# Editing a nanobody against a Halobacteriales lipoate--protein ligase

An aspartate juts from a loop near the start of the target chain, marking one end of the site on this lipoate--protein ligase from Halobacteriales. From there the surface runs across a short strand to helices that mix acidic and nonpolar side chains.

The target sequence, which may be a single domain of the enzyme: MSPRASRKIPDGKLVRVDLDVSDRIDRATITGDFFVEPPSARAAFETAIEGHPRTVDRDRLLDALAAVEATPIGFSIDDLADVTREALDG

The binder is a nanobody (VHH) of 118 residues, starting from: EVQLVESGGGLVQPGGSLRLSCAASGFKSRGHLMSWVRQAPGKGLEWIGRIFGGGSTYYNPSLQSLVTISRDNSKNTLYLQMNSLRAEDTATYYCAREFSSRGRFDYWGQGTTVTVSS

Backbone model:
């Protein structure tokens, strides 16, 4: 099963999260028309999502994502946590 | 209803120290980059520094020896510690939430005034 979600952030950009999930999040892929600084941070966000139980709560995802030192452009870390939870819920 | 409320300003003697607080509500501050900014009377805005959700900080080089930004995520609150204050540090101090698609900051507090005077 490959849960996914996308959201157009108000006054922002499109953010899409695609997951490969077993009892854990095995792989996360974040795409969209946003930017991040540095560019390597997109992969760091993906890594921050991976490995959590499929039942991970939003606050734990937010903490993991917030630990990535990056400047998202067109979305917030809060938005990314929301879209990831939406993907897991679907 | 995103709100940012600064507090802790007041009168302080030269050489003194002061800790300002910024209480955030309506959002989780750790999900956003947050900054402190000040404005001296009759002057433009001066950026002090930013704090990332994980606690890392980045400062205006001209101020970094005088200030420390920190956060308490359990209280959704940011802090600005200022030391060795001088008369030129008299200003209104604001916290602000960064948002890059429309500009640097989308929400500001009302500010708290610090007066450094003998």
């Amino acid at each position: 099963m490959s849960p996914r979600a996308s959201r157009k952030i108000p006054d922002g950009k499109l953010v899409r999260v695609d997951l490969d999930v077993s009892d854990r999040i095995d792989r996360a892929t974040i795409t969209g028309d946003f930017f991040v600084e540095p560019p390597s941070a997109r992969a760091a966000f993906e890594t921050a999502i991976e490995g959590h139980p499929r039942t991970v709560d939003r606050d734990r995802l937010l903490d993991a994502l917030a630990a990535v030192e990056a400047t998202p452009i067109g979305f917030s870390i809060d938005d990314l946590a929301d879209v990831t939870r939406e993907a897991l819920d679907g | 209803e995103v709100q940012l409320v600064e507090s802790g300003g007041g009168l302080v003697q030269p050489g003194g120290s002061l800790r300002l607080s910024c209480a955030a509500s309506g959002f989780k501050s750790r999900g956003h980059l947050m900054s402190w900014v000040r404005q001296a009377p009759g002057k433009g805005l001066e950026w002090i520094g930013r704090i990332f959700g994980g606690g890392s900080t980045y400062y205006n080089p001209s101020l970094q020896s005088l200030v420390t930004i920190s956060r308490d995520n359990s209280k959704n609150t940011l802090y600005l510690q200022m030391n060795s204050l001088r008369a030129e540090d008299t200003a209104t101090y604001y916290c602000a939430r960064e948002f890059s698609s429309r500009g640097r900051f989308d929400y500001w507090g009302q500010g708290t005034t610090v007066t450094v005077s003998s």

Every structure here is modeled, and every verdict on binding is a prediction drawn from those models, with nothing measured. Each round edits the parent, meaning the best design so far.

## Round 1: K28P

The binder's K28, in CDR1, rests against target L62. With proline there, the design is a better predicted binder and becomes the parent.

P28 keeps the contact with target L62 and also reaches target D78. Its compact ring probably fits well between the two helices, and it may stiffen CDR1 in a useful shape.

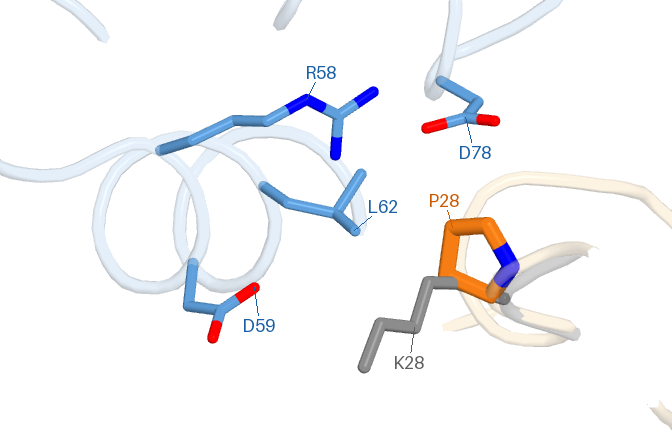
K28P beside target R58, D59, L62 and D78, with the old side chain in gray, the new one in orange and target residues in blue. Each close-up shows one of several predicted models, with close polar atoms joined by dashes; a bond that most other predictions lack is treated as absent in the text.

## Round 2: S101F

S101 in the binder's CDR3 has no lasting contact with the target. The phenylalanine variant outperforms the parent in silico, so the edit is carried forward.

F101 only grazes target I73. A longer side chain may cover a little more surface at the rim, but so light a contact does not really explain the gain.

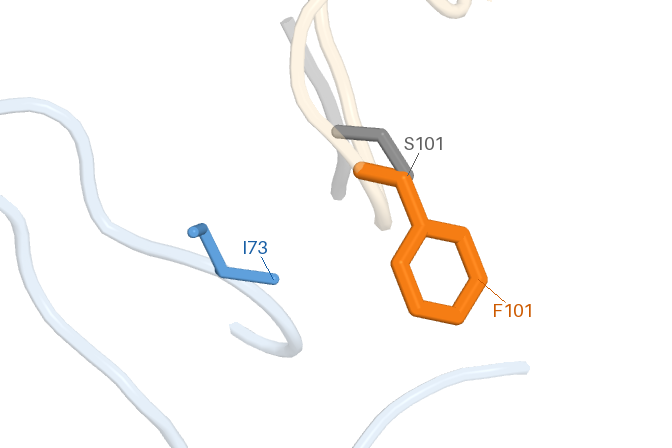
S101F shown with target I73.

## Round 3: P28M and G53L

Binder P28 lies against target L62 and D78, while binder G53, in CDR2, just brushes target A66. Changing them to methionine and leucine gives a far poorer predicted binder, and the parent stays.

The model finds no reliable placement for this variant. Losing the proline ring could loosen CDR1, or leucine could crowd the target helix, but the two effects cannot be separated here.

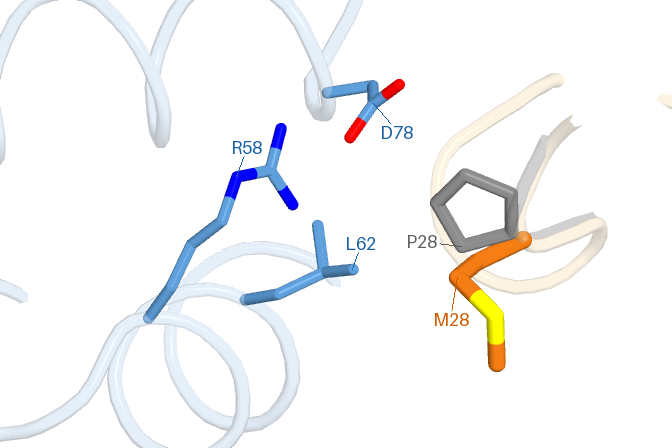
P28M near target R58, L62 and D78, with the variant laid onto the parent's pose.

## Round 4: G54F

Phenylalanine replaces the binder's G54, whose backbone hydrogen bonds to the backbone of target A66. The variant underperforms badly in silico and is dropped.

No convincing complex emerges. A bond between backbones requires a close approach, which probably leaves little room for a side chain. Glycine may also let this CDR2 turn adopt angles that other residues resist.

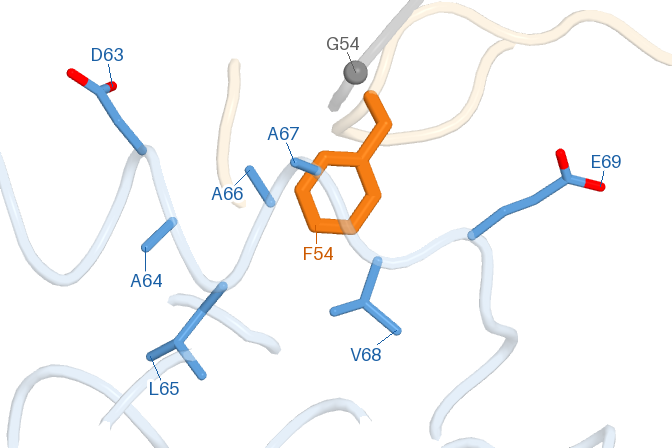
G54F overlaid on the parent's pose, alongside target residues D63 through E69.

## Round 5: P28A and G54Q

Here alanine takes the place of binder P28, which touches target L62 and D78, and glutamine replaces binder G54, the backbone partner of target A66. This design is expected to be a much weaker binder, so neither edit is kept.

Its position on the target is uncertain. Given round 4, losing G54 is a plausible cause, though P28A may contribute.

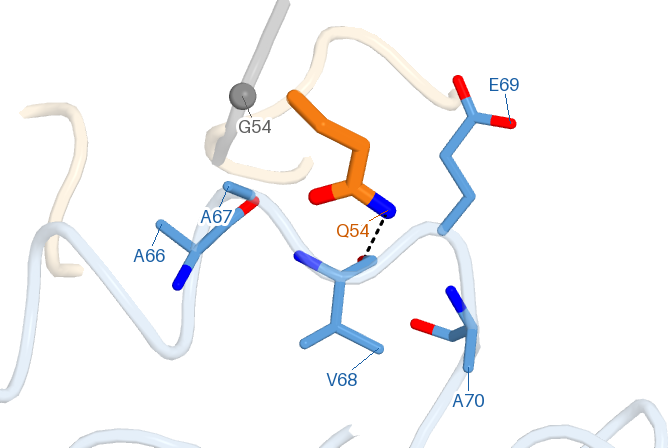
G54Q with target A66, A67, V68, E69 and A70.

## Round 6: H32Y and F101I

The binder's H32, in CDR1, sits against target S76 and D78, and its F101 skims target I73. Tyrosine and isoleucine together make a better predicted binder, and both edits pass into the parent.

Y32 keeps the histidine's packing and adds a hydrogen bond to target S76. I101 leans on target K13, whose long carbon stem can suit an aliphatic neighbor. Binder R30 also picks up a contact with target A66. Any of these could help, so the credit belongs to the pair of edits.

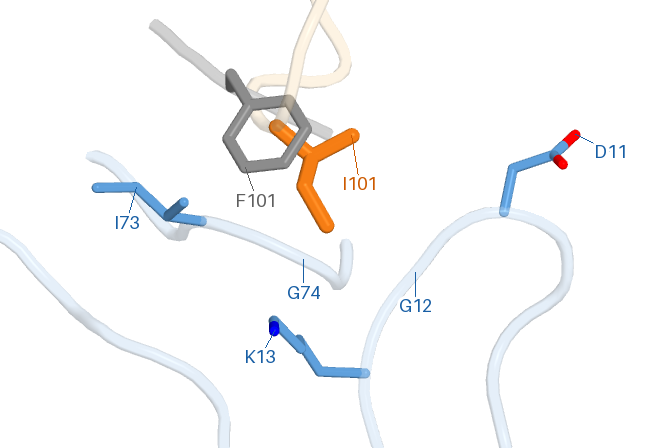
F101I among target D11, G12, K13, I73 and G74.

## Round 7: G53M

Binder G53, with its glancing contact to target A66, becomes methionine. Predicted binding falls sharply, and the glycine stays.

M53 does pack against target A66, P72 and I77, but contacts elsewhere suffer. Binder R30 leaves target A66, binder G31 loses its backbone bond to target D78, and binder Y58 loses a hydrogen bond to target E69. The methionine seems to act as a wedge, gaining local contact while displacing its neighbors. The leucine in round 3 may have posed a similar problem.

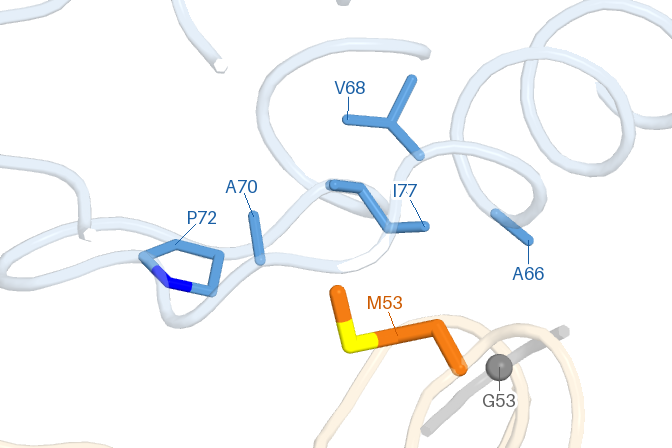
G53M with target A66, V68, A70, P72 and I77.

## Round 8: F99W

In the parent's CDR3, F99 nestles among target I9, D11, G74 and F75. Tryptophan performs about the same in silico, so the parent keeps phenylalanine.

W99 retains that packing, extends it to target S76 and hydrogen bonds to the backbone of target D11. Either aromatic ring appears to fill the space adequately. The added bond may do little more than repay the cost of stripping water from its partners.

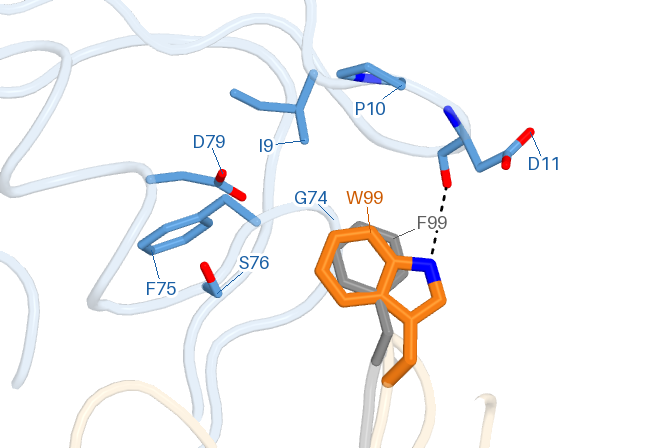
F99W surrounded by target I9, P10, D11, G74, F75, S76 and D79.

## Round 9: G31Y and G54W

Both of these binder glycines form backbone-to-backbone hydrogen bonds, G31 with target I77 and D78, and G54 with target A66. With tyrosine and tryptophan in their places, the design is a much poorer predicted binder and is set aside.

The model cannot settle on a bound arrangement. Large rings at points of close approach probably hold the chains apart, although this round cannot apportion the damage.

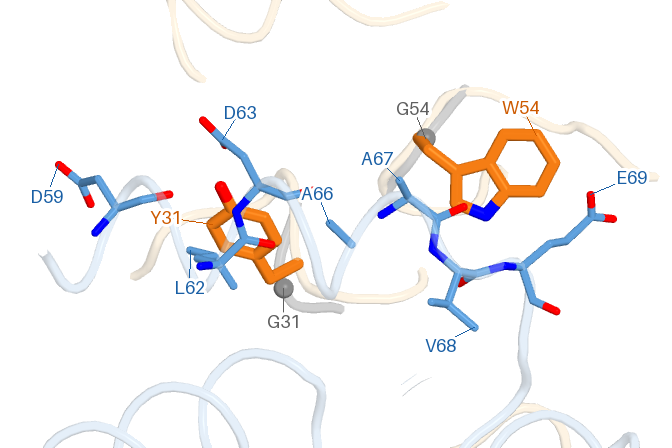
G31Y and G54W laid onto the parent's pose, near target D59, L62, D63 and A66 through E69.

## Round 10: I101R

Arginine replaces binder I101, which rests on target K13. Predicted binding is essentially unchanged, and isoleucine remains in the parent.

R101 makes only faint contact with target I73. Nearby, binder S100 gains a hydrogen bond to the backbone of target D11, while binder F99 loses touch with target G74. These shifts may cancel out. Accepting both a branched hydrocarbon and a charged group suggests that position 101 is a tolerant, partly exposed spot.

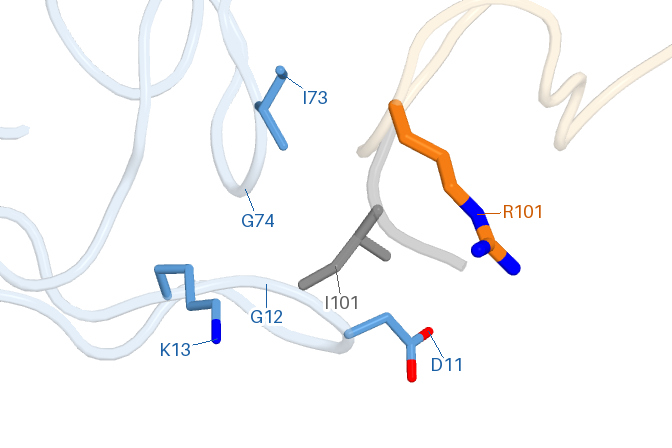
I101R next to target D11, G12, K13, I73 and G74.

## Round 11: F52N

The binder's F52, in CDR2, lies across target E69 and A70. An asparagine here underperforms the parent by a wide margin in silico and is not retained.

There is no dependable pose from which to read new contacts. The phenyl ring likely gives this target loop a broad surface to rest on, which a small polar amide cannot supply.

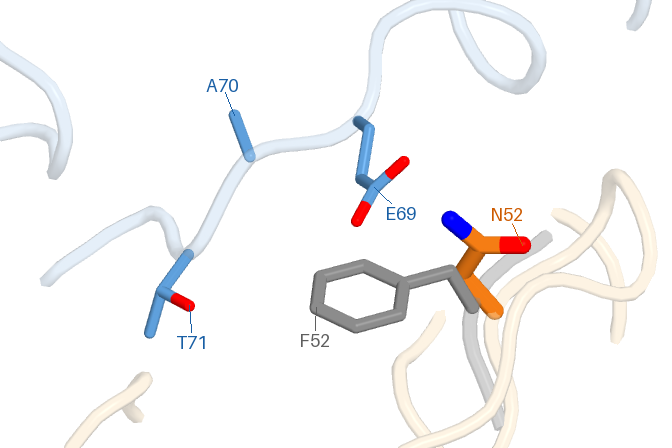
F52N superimposed on the parent's pose, with target E69, A70 and T71.

## Round 12: F99L

Leucine stands in for binder F99, the ring that contacts target I9, D11, G74 and F75. The expected result is a far weaker binder, leaving the parent as it is.

L99 holds no stable contact with the target, and binder I101 comes away from target K13. Binder Y32 gains a hydrogen bond to target D78 and binder S100 meets target F75, evidently without making up the loss. Hydrophobicity alone seems insufficient without the reach and flat face of an aromatic ring.

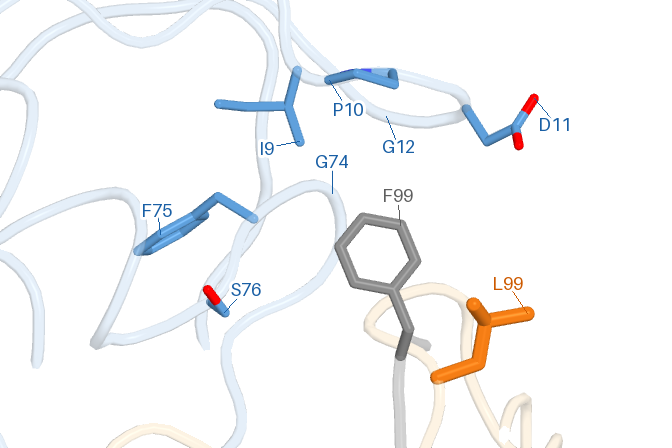
F99L with target I9 through G12 and G74 through S76.

## Round 13: F99N

The same binder F99, packed against target I9, D11, G74 and F75, now becomes asparagine. This is a poorer predicted binder than the parent, and it is not carried forward.

N99 also fails to engage the target, and binder I101 shifts from target K13 to D11. New hydrogen bonds link binder Y32 to target D78 and binder S100 to the backbone of target F75. The missing ring is again the likely cause. The contacts do not clearly explain why asparagine costs less than leucine.

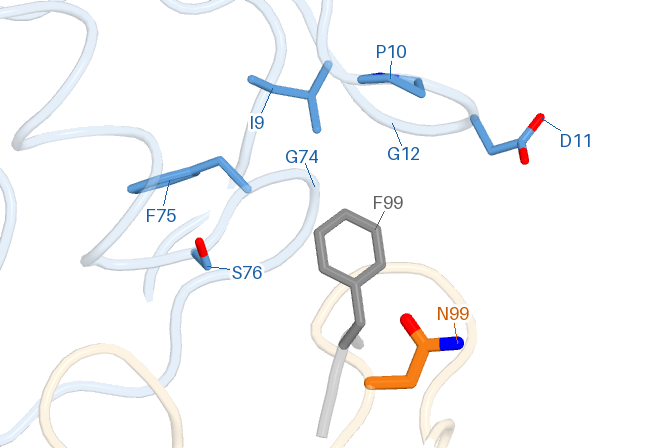
F99N facing target I9, P10, D11, G12, G74, F75 and S76.

## Round 14: Y32I

Binder Y32 packs against target S76 and D78 and hydrogen bonds to that serine. Swapping it for isoleucine produces a much poorer predicted binder, so tyrosine is retained.

The modeled complex is too uncertain to interpret. Histidine and tyrosine both offer this polar patch a flat ring capable of hydrogen bonding, whereas isoleucine is nonpolar and branches near the backbone, which probably makes it a poor fit.

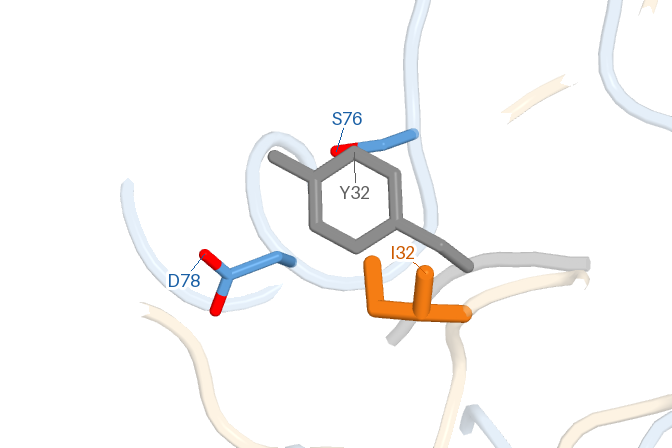
Y32I placed on the parent's pose, beside target S76 and D78.

## Round 15: G31Y

This time tyrosine replaces binder G31 alone, where the backbone bonds to target I77 and D78. In silico the variant underperforms severely, and the parent stands.

No trustworthy pose results. Glycine probably lets CDR1 tuck against the start of the target helix, where a ring would get in the way. This edit is therefore damaging even without its partner from round 9.

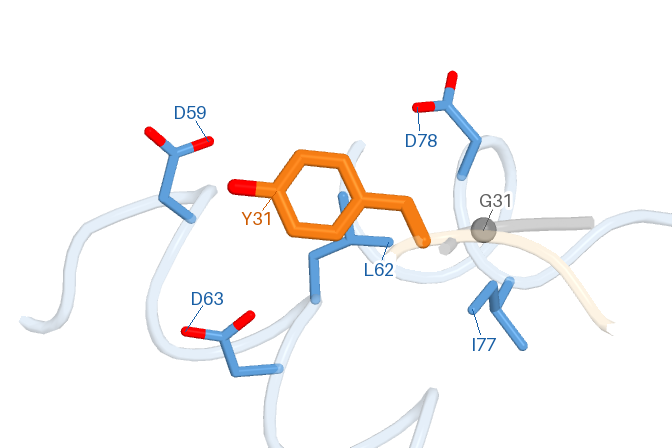
G31Y near target D59, L62, D63, I77 and D78.

## Round 16: R50S and S56Y

In the binder's CDR2, R50 hydrogen bonds to target T71 and S56 to target E69. With serine at 50 and tyrosine at 56, the design is expected to be a far weaker binder, and both edits are discarded.

The variant has no well-defined place on the target. Serine is probably too short to reach target T71, and tyrosine may be too bulky beside target E69. Either or both could be responsible.

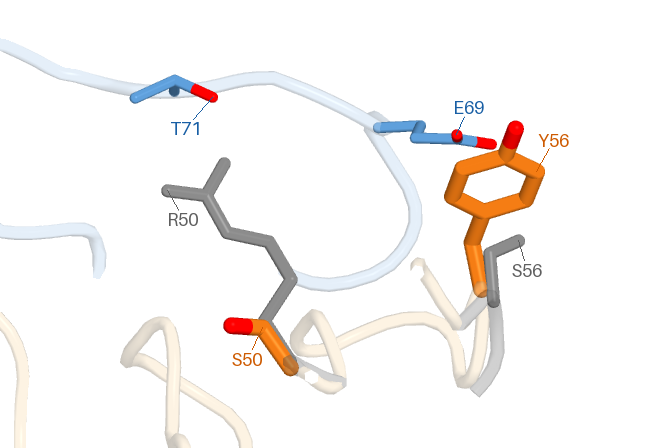
R50S and S56Y laid onto the parent's pose, with target E69 and T71.

## Round 17: R30H and F99L

Binder R30 forms salt bridges with target D59 and D63 and lies along L62 and A66, while binder F99 contacts target I9, D11, G74 and F75. Substituting histidine and leucine yields a far poorer predicted binder, which is rejected.

The model offers no credible docking. Histidine is shorter than arginine and mostly neutral, so it would be unlikely to preserve the salt bridges. However, F99L alone already causes a large drop, so the cost of R30H is unknown.

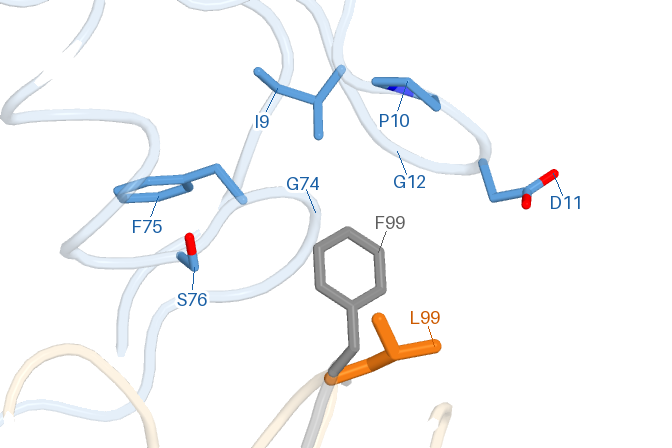
F99L overlaid on the parent's pose, among target I9 through G12 and G74 through S76.

## Round 18: S56D

Aspartate replaces binder S56, a hydrogen bond partner of target E69. The variant greatly underperforms in silico, and serine stays.

The pose is unresolved, but the chemistry suggests a reason. Serine can donate a hydrogen bond to a carboxylate, whereas aspartate would put a negative charge next to another on an already acidic surface.

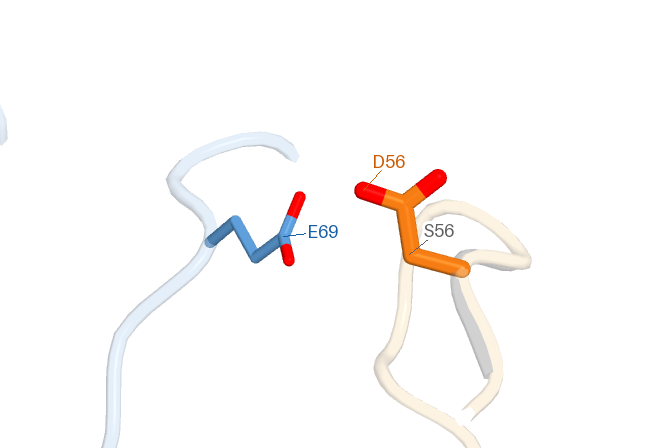
S56D on the parent's pose, beside target E69.

## The design with K28P, H32Y and S101I

The best design overall is the one from round 6, which is expected to be a far stronger binder than the start and has a confidently modeled interface.

Its sequence: EVQLVESGGGLVQPGGSLRLSCAASGFPSRGYLMSWVRQAPGKGLEWIGRIFGGGSTYYNPSLQSLVTISRDNSKNTLYLQMNSLRAEDTATYYCAREFSIRGRFDYWGQGTTVTVSS

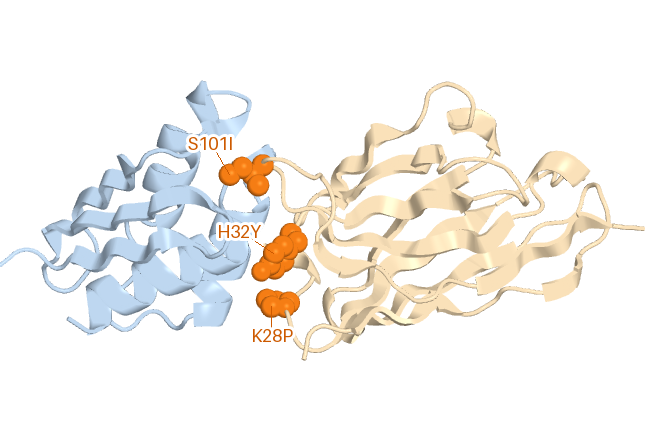
The whole final complex, with the target in pale blue, the binder in pale orange and the side chains that differ from the start as orange spheres.

## What this target wants from a binder

In the binder's CDR1, the predictions favor proline over lysine at 28, against target L62 and D78, and a polar ring such as tyrosine at 32, over target S76. Binder R30 complements target D59 and D63, and binder L33 covers target T71, although neither is tested alone.

In CDR2, they favor the ring of F52 on target E69 and A70, flanked by hydrogen bond donors: binder R50 for target T71, and binder S56 and Y58 for target E69. In CDR3, they favor phenylalanine or tryptophan at 99, between the target loops bearing D11 and F75. Binder S100 bonds through its backbone to target G74, and position 101 takes isoleucine or arginine about equally well.

The predictions argue against adding bulk at binder G31, G53 or G54, removing the rings at 32, 52 or 99, and placing an acid beside target E69. The favored binder stays small where the backbones meet and uses flat rings and hydrogen bond donors on the surface around them.